Editing a nanobody against an Erwinia tracheiphila cupin domain-containing protein

Target sequence: MKIPMSEINLSLDGIKMLVPMLGLEKLGTNIGVSKFSVDKNTCTPVDVHDDHEIWFIHEGEGLLTLDGEDKIARMGDFLYFKPNSKHTILNTSSSQLCIISIWWINA

Starting nanobody, numbered sequentially along the chain: QVQLVESGGGLVQVGGSLRLSCVVSGSQVHLLSMGWYRQAPGKRREMVADISSGGVPNYAGSVKGRFTISRDNAKKTSYLQMNNVKPEDTGVYYCRLRGPFTYWGQGTQVTVSS

Folding the sequences together gives this model.
């Protein structure tokens, strides 16, 4: 079945975020999922948390800063962020950067 | 801008009760998990309780059976009911909105005294 998605507004200029309209625990999992897009010349908030997190670069590319180290992230990349890692991405291209994010806490 | 505002902290005697509240600004935030974390002096911030968008709670072992997390989606509020508090429950309690990005409140102090 398709998972219904809704836009949420967390007042982040240049960032559009879609999240599931149902709690995923009803599917037997404690995983969070989102799709978000980042406009050109826009940087995501610097994020730090105790969740494990994966980003899949669905479209575009950007400059990832992970624990102070810069790396190019390109379409098709999977990026893993261990708990308490400090991560942010800057869209350095002229098109949208589209990312699928998956996060979880180990039981 | 999303803001999380905690309230209800203070001084509480061992064995007593205290209720914390966290109000979240923003639209559609009811679709996200909400949680409570705490930080004792010199220690890392640790998870206390989390509640899913569907109202399913999860607790740290140290508080299970004593604390209850709940949410009121119409008020965009998470509650932490702290019962039978112990000295080790002393710390700064932070509200967390768990989404594509993490948002934290400023924290509210809870001090358990004998």
């Amino acid at each position: 079945m398709k998972i219904p998605m809704s836009e949420i507004n967390l007042s982040l200029d240049g960032i559009k975020m879609l999240v599931p309209m149902l709690g995923l625990e009803k599917l037997g999992t404690n995983i969070g999922v989102s799709k978000f897009s980042v406009d050109k010349n826009t940087c995501t908030p610097v994020d730090v948390h105790d969740d494990h997190e994966i980003w899949f670069i669905h479209e575009g590319e950007g400059l990832l800063t992970l624990d102070g180290e810069d790396k190019i992230a390109r379409m098709g990349d999977f990026l893993y962020f261990k708990p308490n890692s400090k991560h942010t991405i800057l869209n350095t291209s002229s098109s949208q950067l589209c990312i699928i994010s998956i996060w979880w806490i180990n039981a | 801008q999303v803001q999380l505002v905690e309230s209800g902290g203070g001084l509480v005697q061992v064995g007593g009760s205290l209720r914390l509240s966290c109000v979240v600004s923003g639209s559609q935030v009811h679709l996200l998990s909400m949680g409570w974390y705490r930080q004792a002096p010199g220690k890392r911030r640790e998870m206390v309780a989390d509640i899913s968008s569907g109202g399913v709670p999860n607790y740290a072992g140290s508080v299970k059976g004593r604390f209850t997390i709940s949410r009121d989606n119409a008020k965009k509020t998470s509650y932490l009911q702290m019962n039978n508090v112990k000295p080790e429950d002393t710390g700064v309690y932070y509200c967390r909105l768990r989404g594509p990005f993490t948002y934290w409140g400023q924290g509210t102090q809870v001090t358990v005294s004998s």

All structures and binding outcomes here come from computed models of the complex, and none is measured.

Could L31→A with R98→W boost the binder's predicted affinity for the target? No, it likely reduces binding sharply. In the starting design, L31 in CDR1 rests against target V19 and M21, while R98 in CDR3 forms a salt bridge with target D51 and lies against target W103. The mutant cannot be placed reliably on the target, so its contacts are unknown and neither edit can be singled out. The starting design remains the parent sequence.

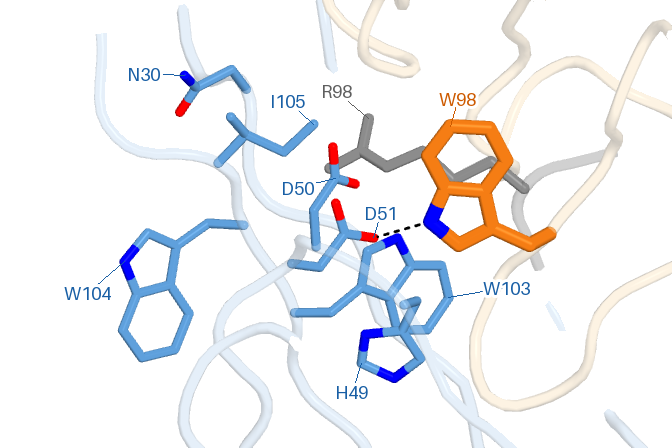
R98→W near target H49, D51 and W103, with the old side chain in gray, the new one in orange and target residues in blue. These views use one predicted model apiece and draw its polar contacts as dashes; the description keeps to bonds found in a majority of the models.

Does V56→M with N58→I weaken the modelled interaction? No, it is predicted to tighten. In CDR2, methionine keeps valine's contact with target E25, and isoleucine reaches target N30 where asparagine had no stable partner. Binder Y103 also gains a hydrogen bond to the backbone of target L10. Added nonpolar contact may explain the gain, though the edits share the credit. Both are carried forward.

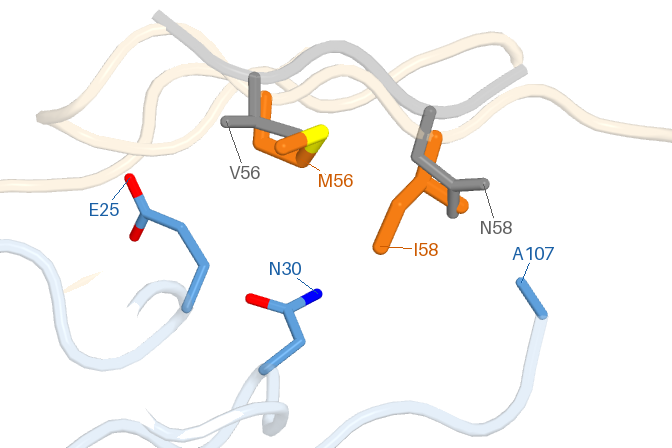
V56→M and N58→I with target E25, N30 and A107.

Does T102→R strengthen predicted binding? No, it gets much weaker. This CDR3 threonine hydrogen-bonds to target D47 through both backbone and side chain. Arginine gains salt bridges with target D47 and D51 and touches H49 and W103, but the backbone bond goes, and binder P100 loses contact with target I8 and V19. The long side chain probably unseats the loop, costing more than its charge earns. The edit is dropped.

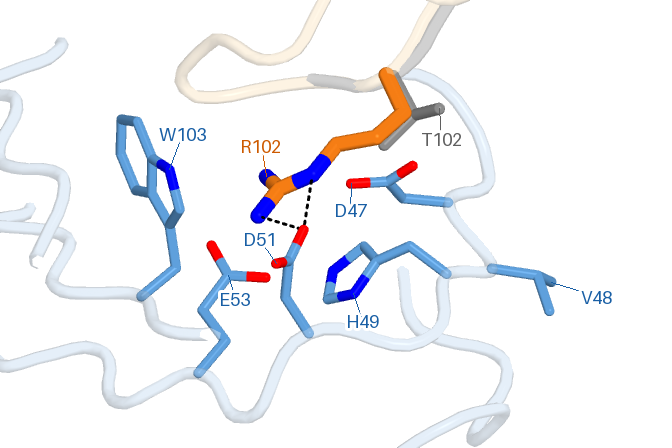
T102→R with target D47, H49, D51 and W103.

What's the predicted binding outcome of S27→K with R96→G? A reduction. Position 27 in CDR1 only grazes the target near N9 with either residue. In CDR3, glycine gives up R96's salt bridges with target D50 and D51. New framework contacts appear, but binder Y37 loses its hydrogen bond to target D50, and binder P100 slips off target I8 and W103. Glycine may loosen the base of CDR3, although it is not tested alone. Neither edit is kept.

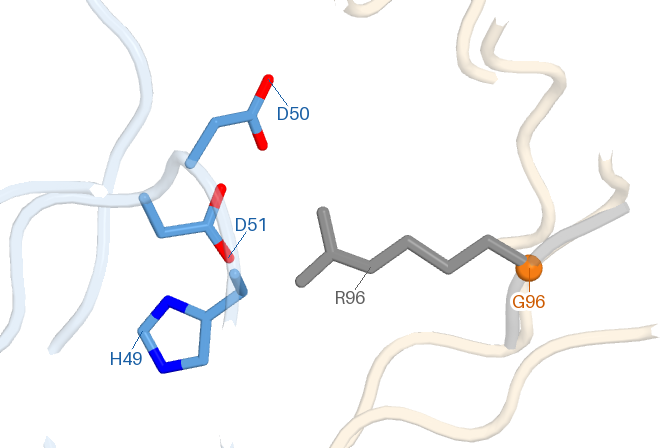
R96→G with target H49, D50 and D51.

Does P100→A make this a better binder in the models? Yes, it does. The CDR3 proline touches target I8, M17, V19, S34 and W103, whereas alanine touches M17 and F36. Binder R96 loses its salt bridge with target D50, but binder L31, R44 and D50 gain contacts with target I8, N84 and I105, respectively. Removing the rigid ring may let the surrounding interface settle more comfortably. A100 joins the parent sequence.

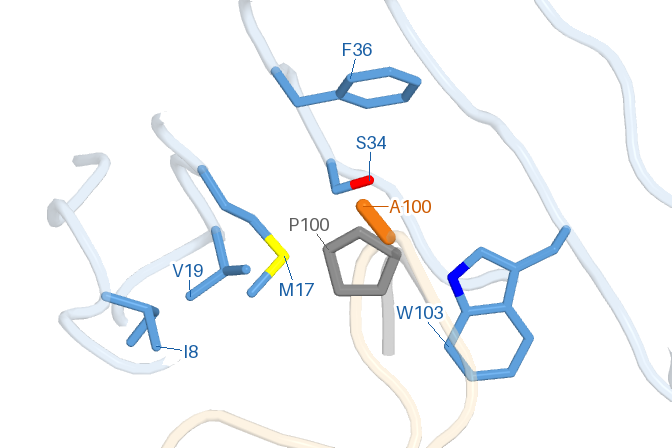
P100→A with target I8, M17, V19, S34, F36 and W103.

Could Q28→L raise the predicted affinity? No, binding likely stays level. Leucine preserves this CDR1 residue's packing against target I8 but cannot make glutamine's hydrogen bond to target S6. Binder M47 also loses touch with target A107. The hydrogen bond seems dispensable, at least while the contact with I8 survives. The parent sequence keeps Q28.

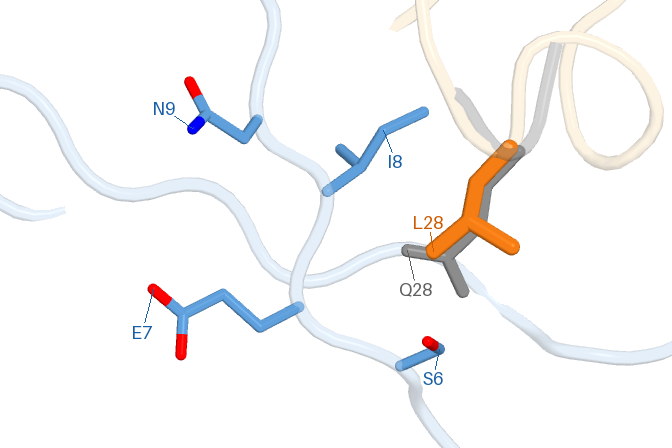
Q28→L with target S6 and I8.

Does Y59→F with A100→S weaken the predicted interaction? No, it is essentially unaffected. Either aromatic ring at CDR2 position 59 merely brushes target A107. Serine retains alanine's contacts with target M17 and F36 and adds a hydrogen bond to S34. That bond may only repay the cost of taking a hydroxyl out of water. Neither edit is adopted.

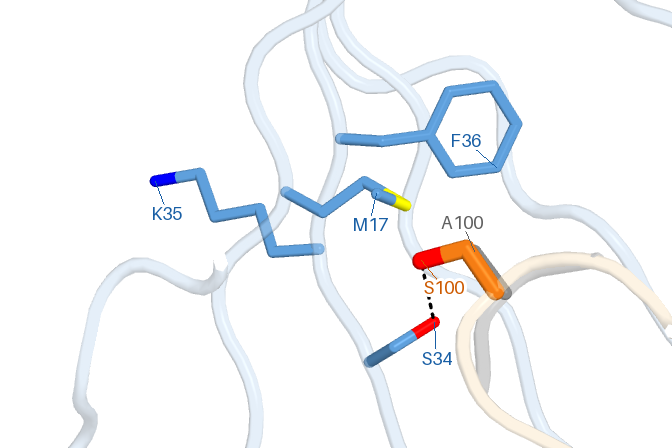
A100→S with target M17, S34 and F36.

Does T102→V strengthen binding in the models? No, it stays about the same. Valine is close to threonine in shape but lacks its hydroxyl. It loses the side-chain hydrogen bond to target D47, keeps the backbone one and packs against target H49. Set beside the arginine mutant, this suggests that compact size and backbone placement matter more than the hydroxyl. T102 stays.

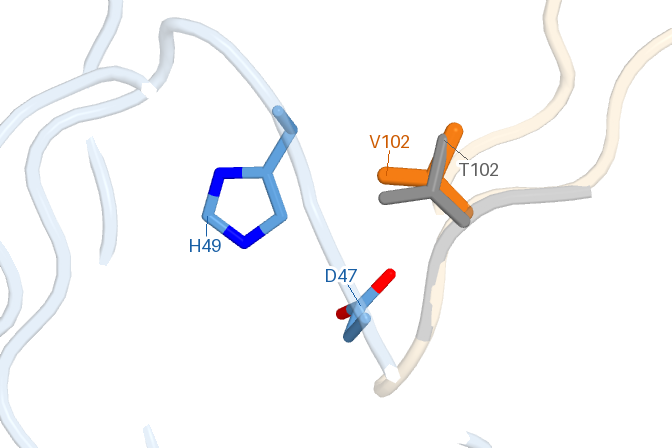
T102→V with target D47 and H49.

What's the computed binding outcome of Y59→K with R98→L? A large reduction. Position 59 still only skims target A107. In the parent sequence, R98 hydrogen-bonds to target H49, forms salt bridges with D51 and E53, and lies against W103. Leucine keeps just the W103 contact. Leaving that acidic patch without its positive partner is the likelier cause, though lysine may contribute. Both edits are discarded.

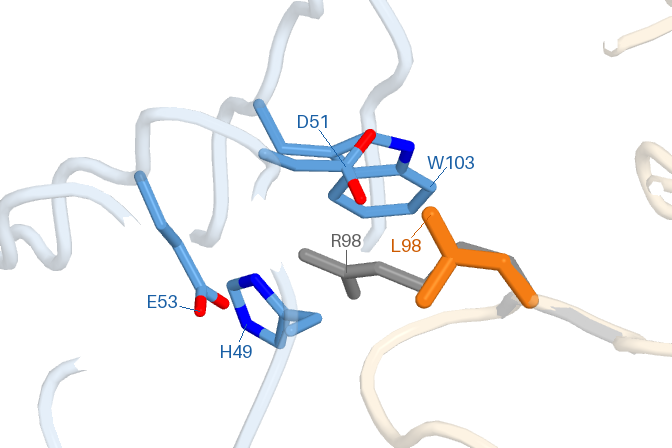
R98→L with target H49, D51, E53 and W103.

Does F101→N make for a better predicted binder? No, a worse one. The phenylalanine in CDR3 nestles among target I15, F36, T44 and P45. Asparagine makes only glancing contacts in this area, and a new contact between binder Y103 and target L12 does not compensate. A small polar side chain appears ill suited to this largely hydrophobic pocket. F101 is retained.

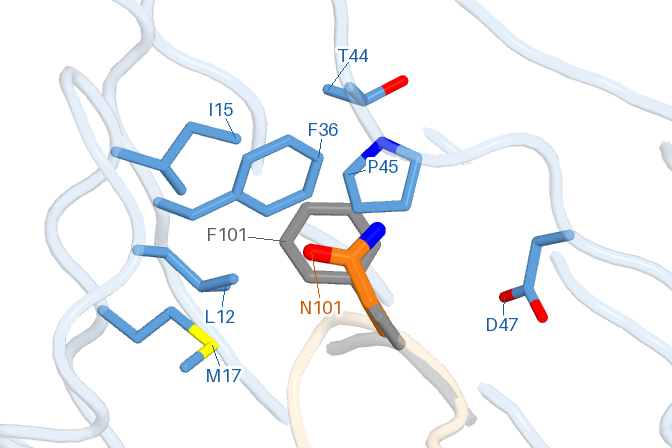
F101→N with target I15, F36, T44 and P45.

Could L32→F with G99→S boost the modelled affinity? No, it likely reduces binding. In CDR1, leucine touches target I8 and V19, while phenylalanine keeps I8 and trades V19 for L10. In CDR3, serine preserves glycine's backbone hydrogen bond to target W103. The extra bulk may fit poorly at either site, but the contacts do not settle the cause. The parent sequence is unchanged.

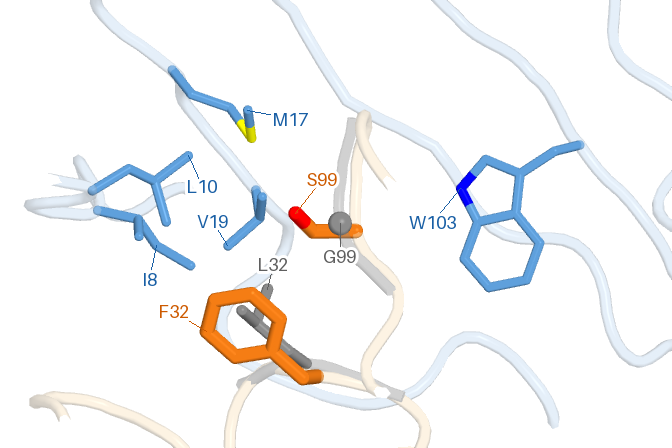
L32→F and G99→S with target I8, L10, V19 and W103.

Does M56→V with I58→N weaken the computed interaction? Yes, it does. These edits restore the original CDR2 residues. Valine still touches target E25, but asparagine loses isoleucine's light contacts with target N30 and A107. Binder M47 and D50 also lose their contacts with target A107 and I105, respectively, although binder R96 regains its salt bridge with target D50. The M56 and I58 pair thus seems to help with A100 present too, and it stays.

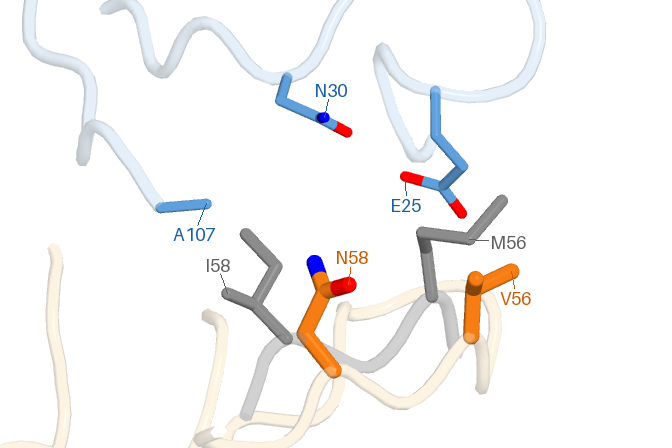
M56→V and I58→N with target E25, N30 and A107.

Does D50→H with R96→I strengthen predicted binding? Yes, it does. At binder position 50 in CDR2, histidine keeps aspartate's contact with target I105 and adds W103. I96 has no lasting target contact, so the salt bridge with target D51 disappears. In the framework, binder R44 now forms a salt bridge with target D50, while binder Y37 shifts its hydrogen bond to that residue's backbone and touches target H49. A ring may suit the nonpolar surface of W103 and I105 better than a carboxylate, but neither edit is isolated. Both enter the parent sequence.

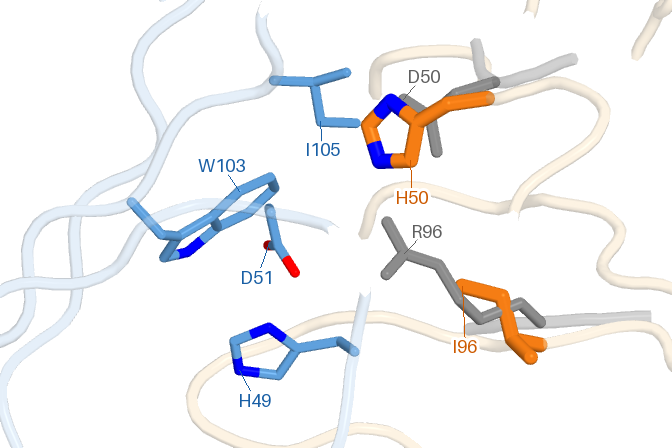
D50→H and R96→I with target H49, D51, W103 and I105.

What's the predicted effect on binding of H50→Y with T102→P? A steep reduction. Tyrosine keeps target I105 but loses W103. Proline touches target D47 and H49, yet with neither a backbone NH nor a hydroxyl it forfeits both hydrogen bonds to D47. Binder Y37 and I58 lose contacts too. The result fits a need for the backbone bond at 102, though tyrosine may share the blame. Neither edit is carried forward.

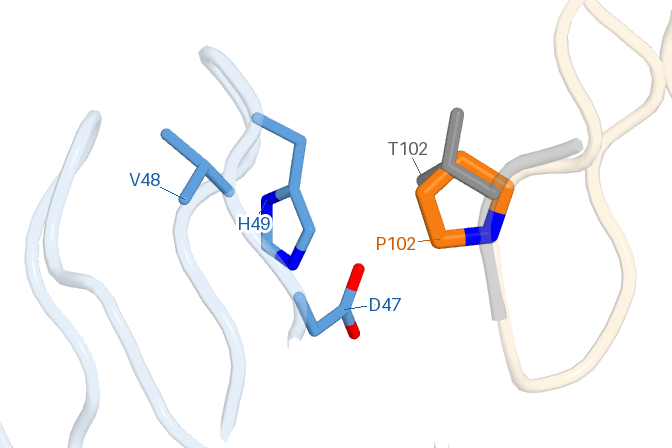
T102→P with target D47, V48 and H49.

Does S33→L with F101→V give a better binder in the models? No, a worse one. The CDR1 serine has a faint contact with target W103 and leucine has no consistent one, while binder H50 loses W103 as well. Valine only skirts the pocket that phenylalanine fills, which suggests that being hydrophobic is not enough there, although L33 may also cost something. Both edits are set aside.

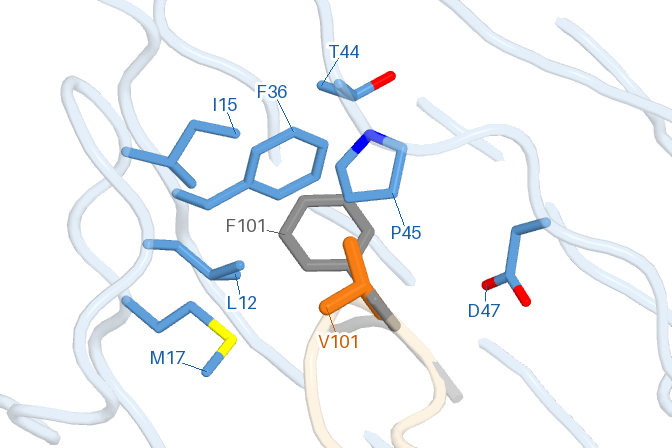
F101→V with target L12, I15, F36, T44 and P45.

Could Q28→A with L32→E improve the predicted affinity? No, binding likely falls a long way. Alanine loses both the hydrogen bond to target S6 and the contact with I8. Glutamate keeps target I8 but loses V19, and brings a charge to a hydrophobic patch. Since leucine at 28 is tolerated without the hydrogen bond, lost packing or the misplaced charge is the more plausible explanation. The parent sequence stands.

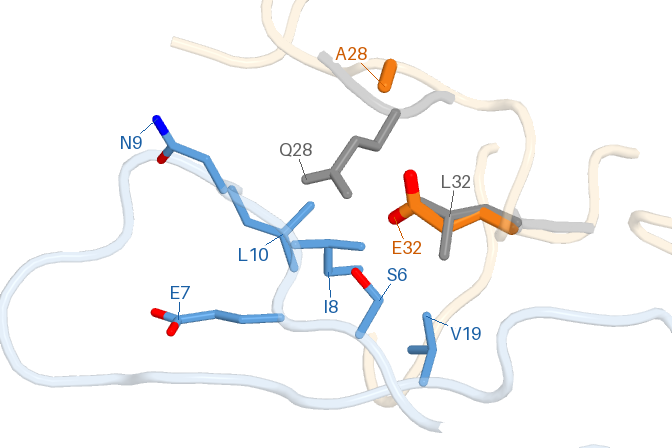
Q28→A and L32→E with target S6, I8 and V19.

Does S52→T with F101→I weaken the modelled interaction? Yes, it weakens it. Threonine preserves the CDR2 hydrogen bond to target E25. Isoleucine holds on to target I15 and P45 but gives up L12, F36 and T44. Binder A100 gains a backbone hydrogen bond to target S34, while binder I58 loses target I105. An underfilled pocket at 101 is again the probable cause, though T52 is not tested alone. Neither edit is kept.

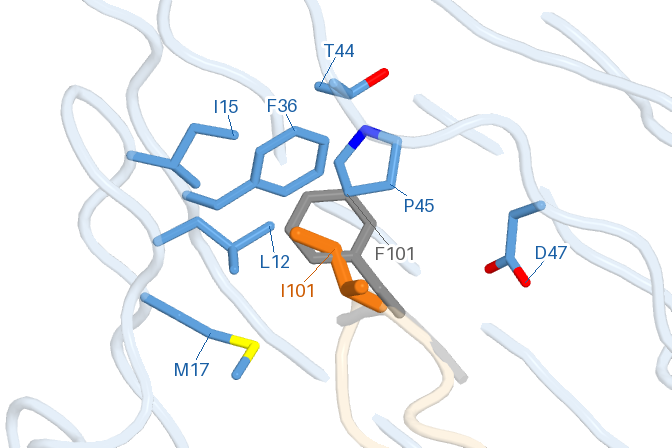
F101→I with target L12, I15, F36, T44 and P45.

Does L31→A with R98→N strengthen computed binding? No, it becomes far weaker. Leucine sits against target I8, V19 and M21, whereas alanine hardly reaches that surface. Asparagine hydrogen-bonds to target D51 but loses both of arginine's salt bridges and its contacts with H49 and W103. Every mutant lacking R98 fares much worse, which points to the arginine, although each carries a second edit. The parent sequence keeps L31 and R98.

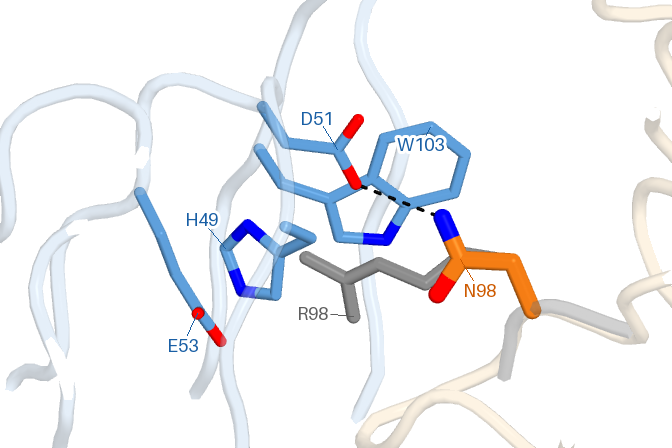
R98→N with target H49, D51, E53 and W103.

The best design overall carries D50→H, V56→M, N58→I, R96→I and P100→A. Its modelled interface is confident, and it is predicted to bind far better than the starting nanobody.

Final sequence: QVQLVESGGGLVQVGGSLRLSCVVSGSQVHLLSMGWYRQAPGKRREMVAHISSGGMPIYAGSVKGRFTISRDNAKKTSYLQMNNVKPEDTGVYYCILRGAFTYWGQGTQVTVSS

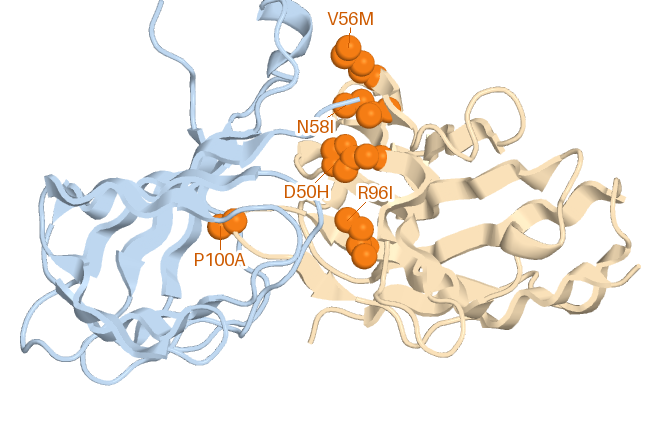
The whole final complex, with the target in pale blue, the binder in pale orange and the side chains that differ from the start as orange spheres.

For this target, the predictions favor an interface centered on CDR3. They favor arginine at binder position 98, facing target D51 and E53, and phenylalanine at 101, filling the pocket of target L12, I15, F36, T44 and P45. Position 100 does best with a small residue such as alanine or serine beside target M17 and F36. Position 102 suits a compact threonine or valine whose backbone can bond to target D47.

Around that core, the models favor leucines at binder positions 31 and 32 against target I8 and V19, and glutamine or leucine at 28 to cover I8. M56 and I58 help as a pair along target E25, N30 and A107, as does H50, beside target W103 and I105, when paired with I96.

The predictions argue against replacing R98, shrinking F101, putting arginine or proline at 102, and placing a charge on the hydrophobic face of CDR1, though much of this evidence comes from paired edits. An added salt bridge or hydrogen bond is no guarantee of better predicted binding, and the fit of the whole loop appears to matter more.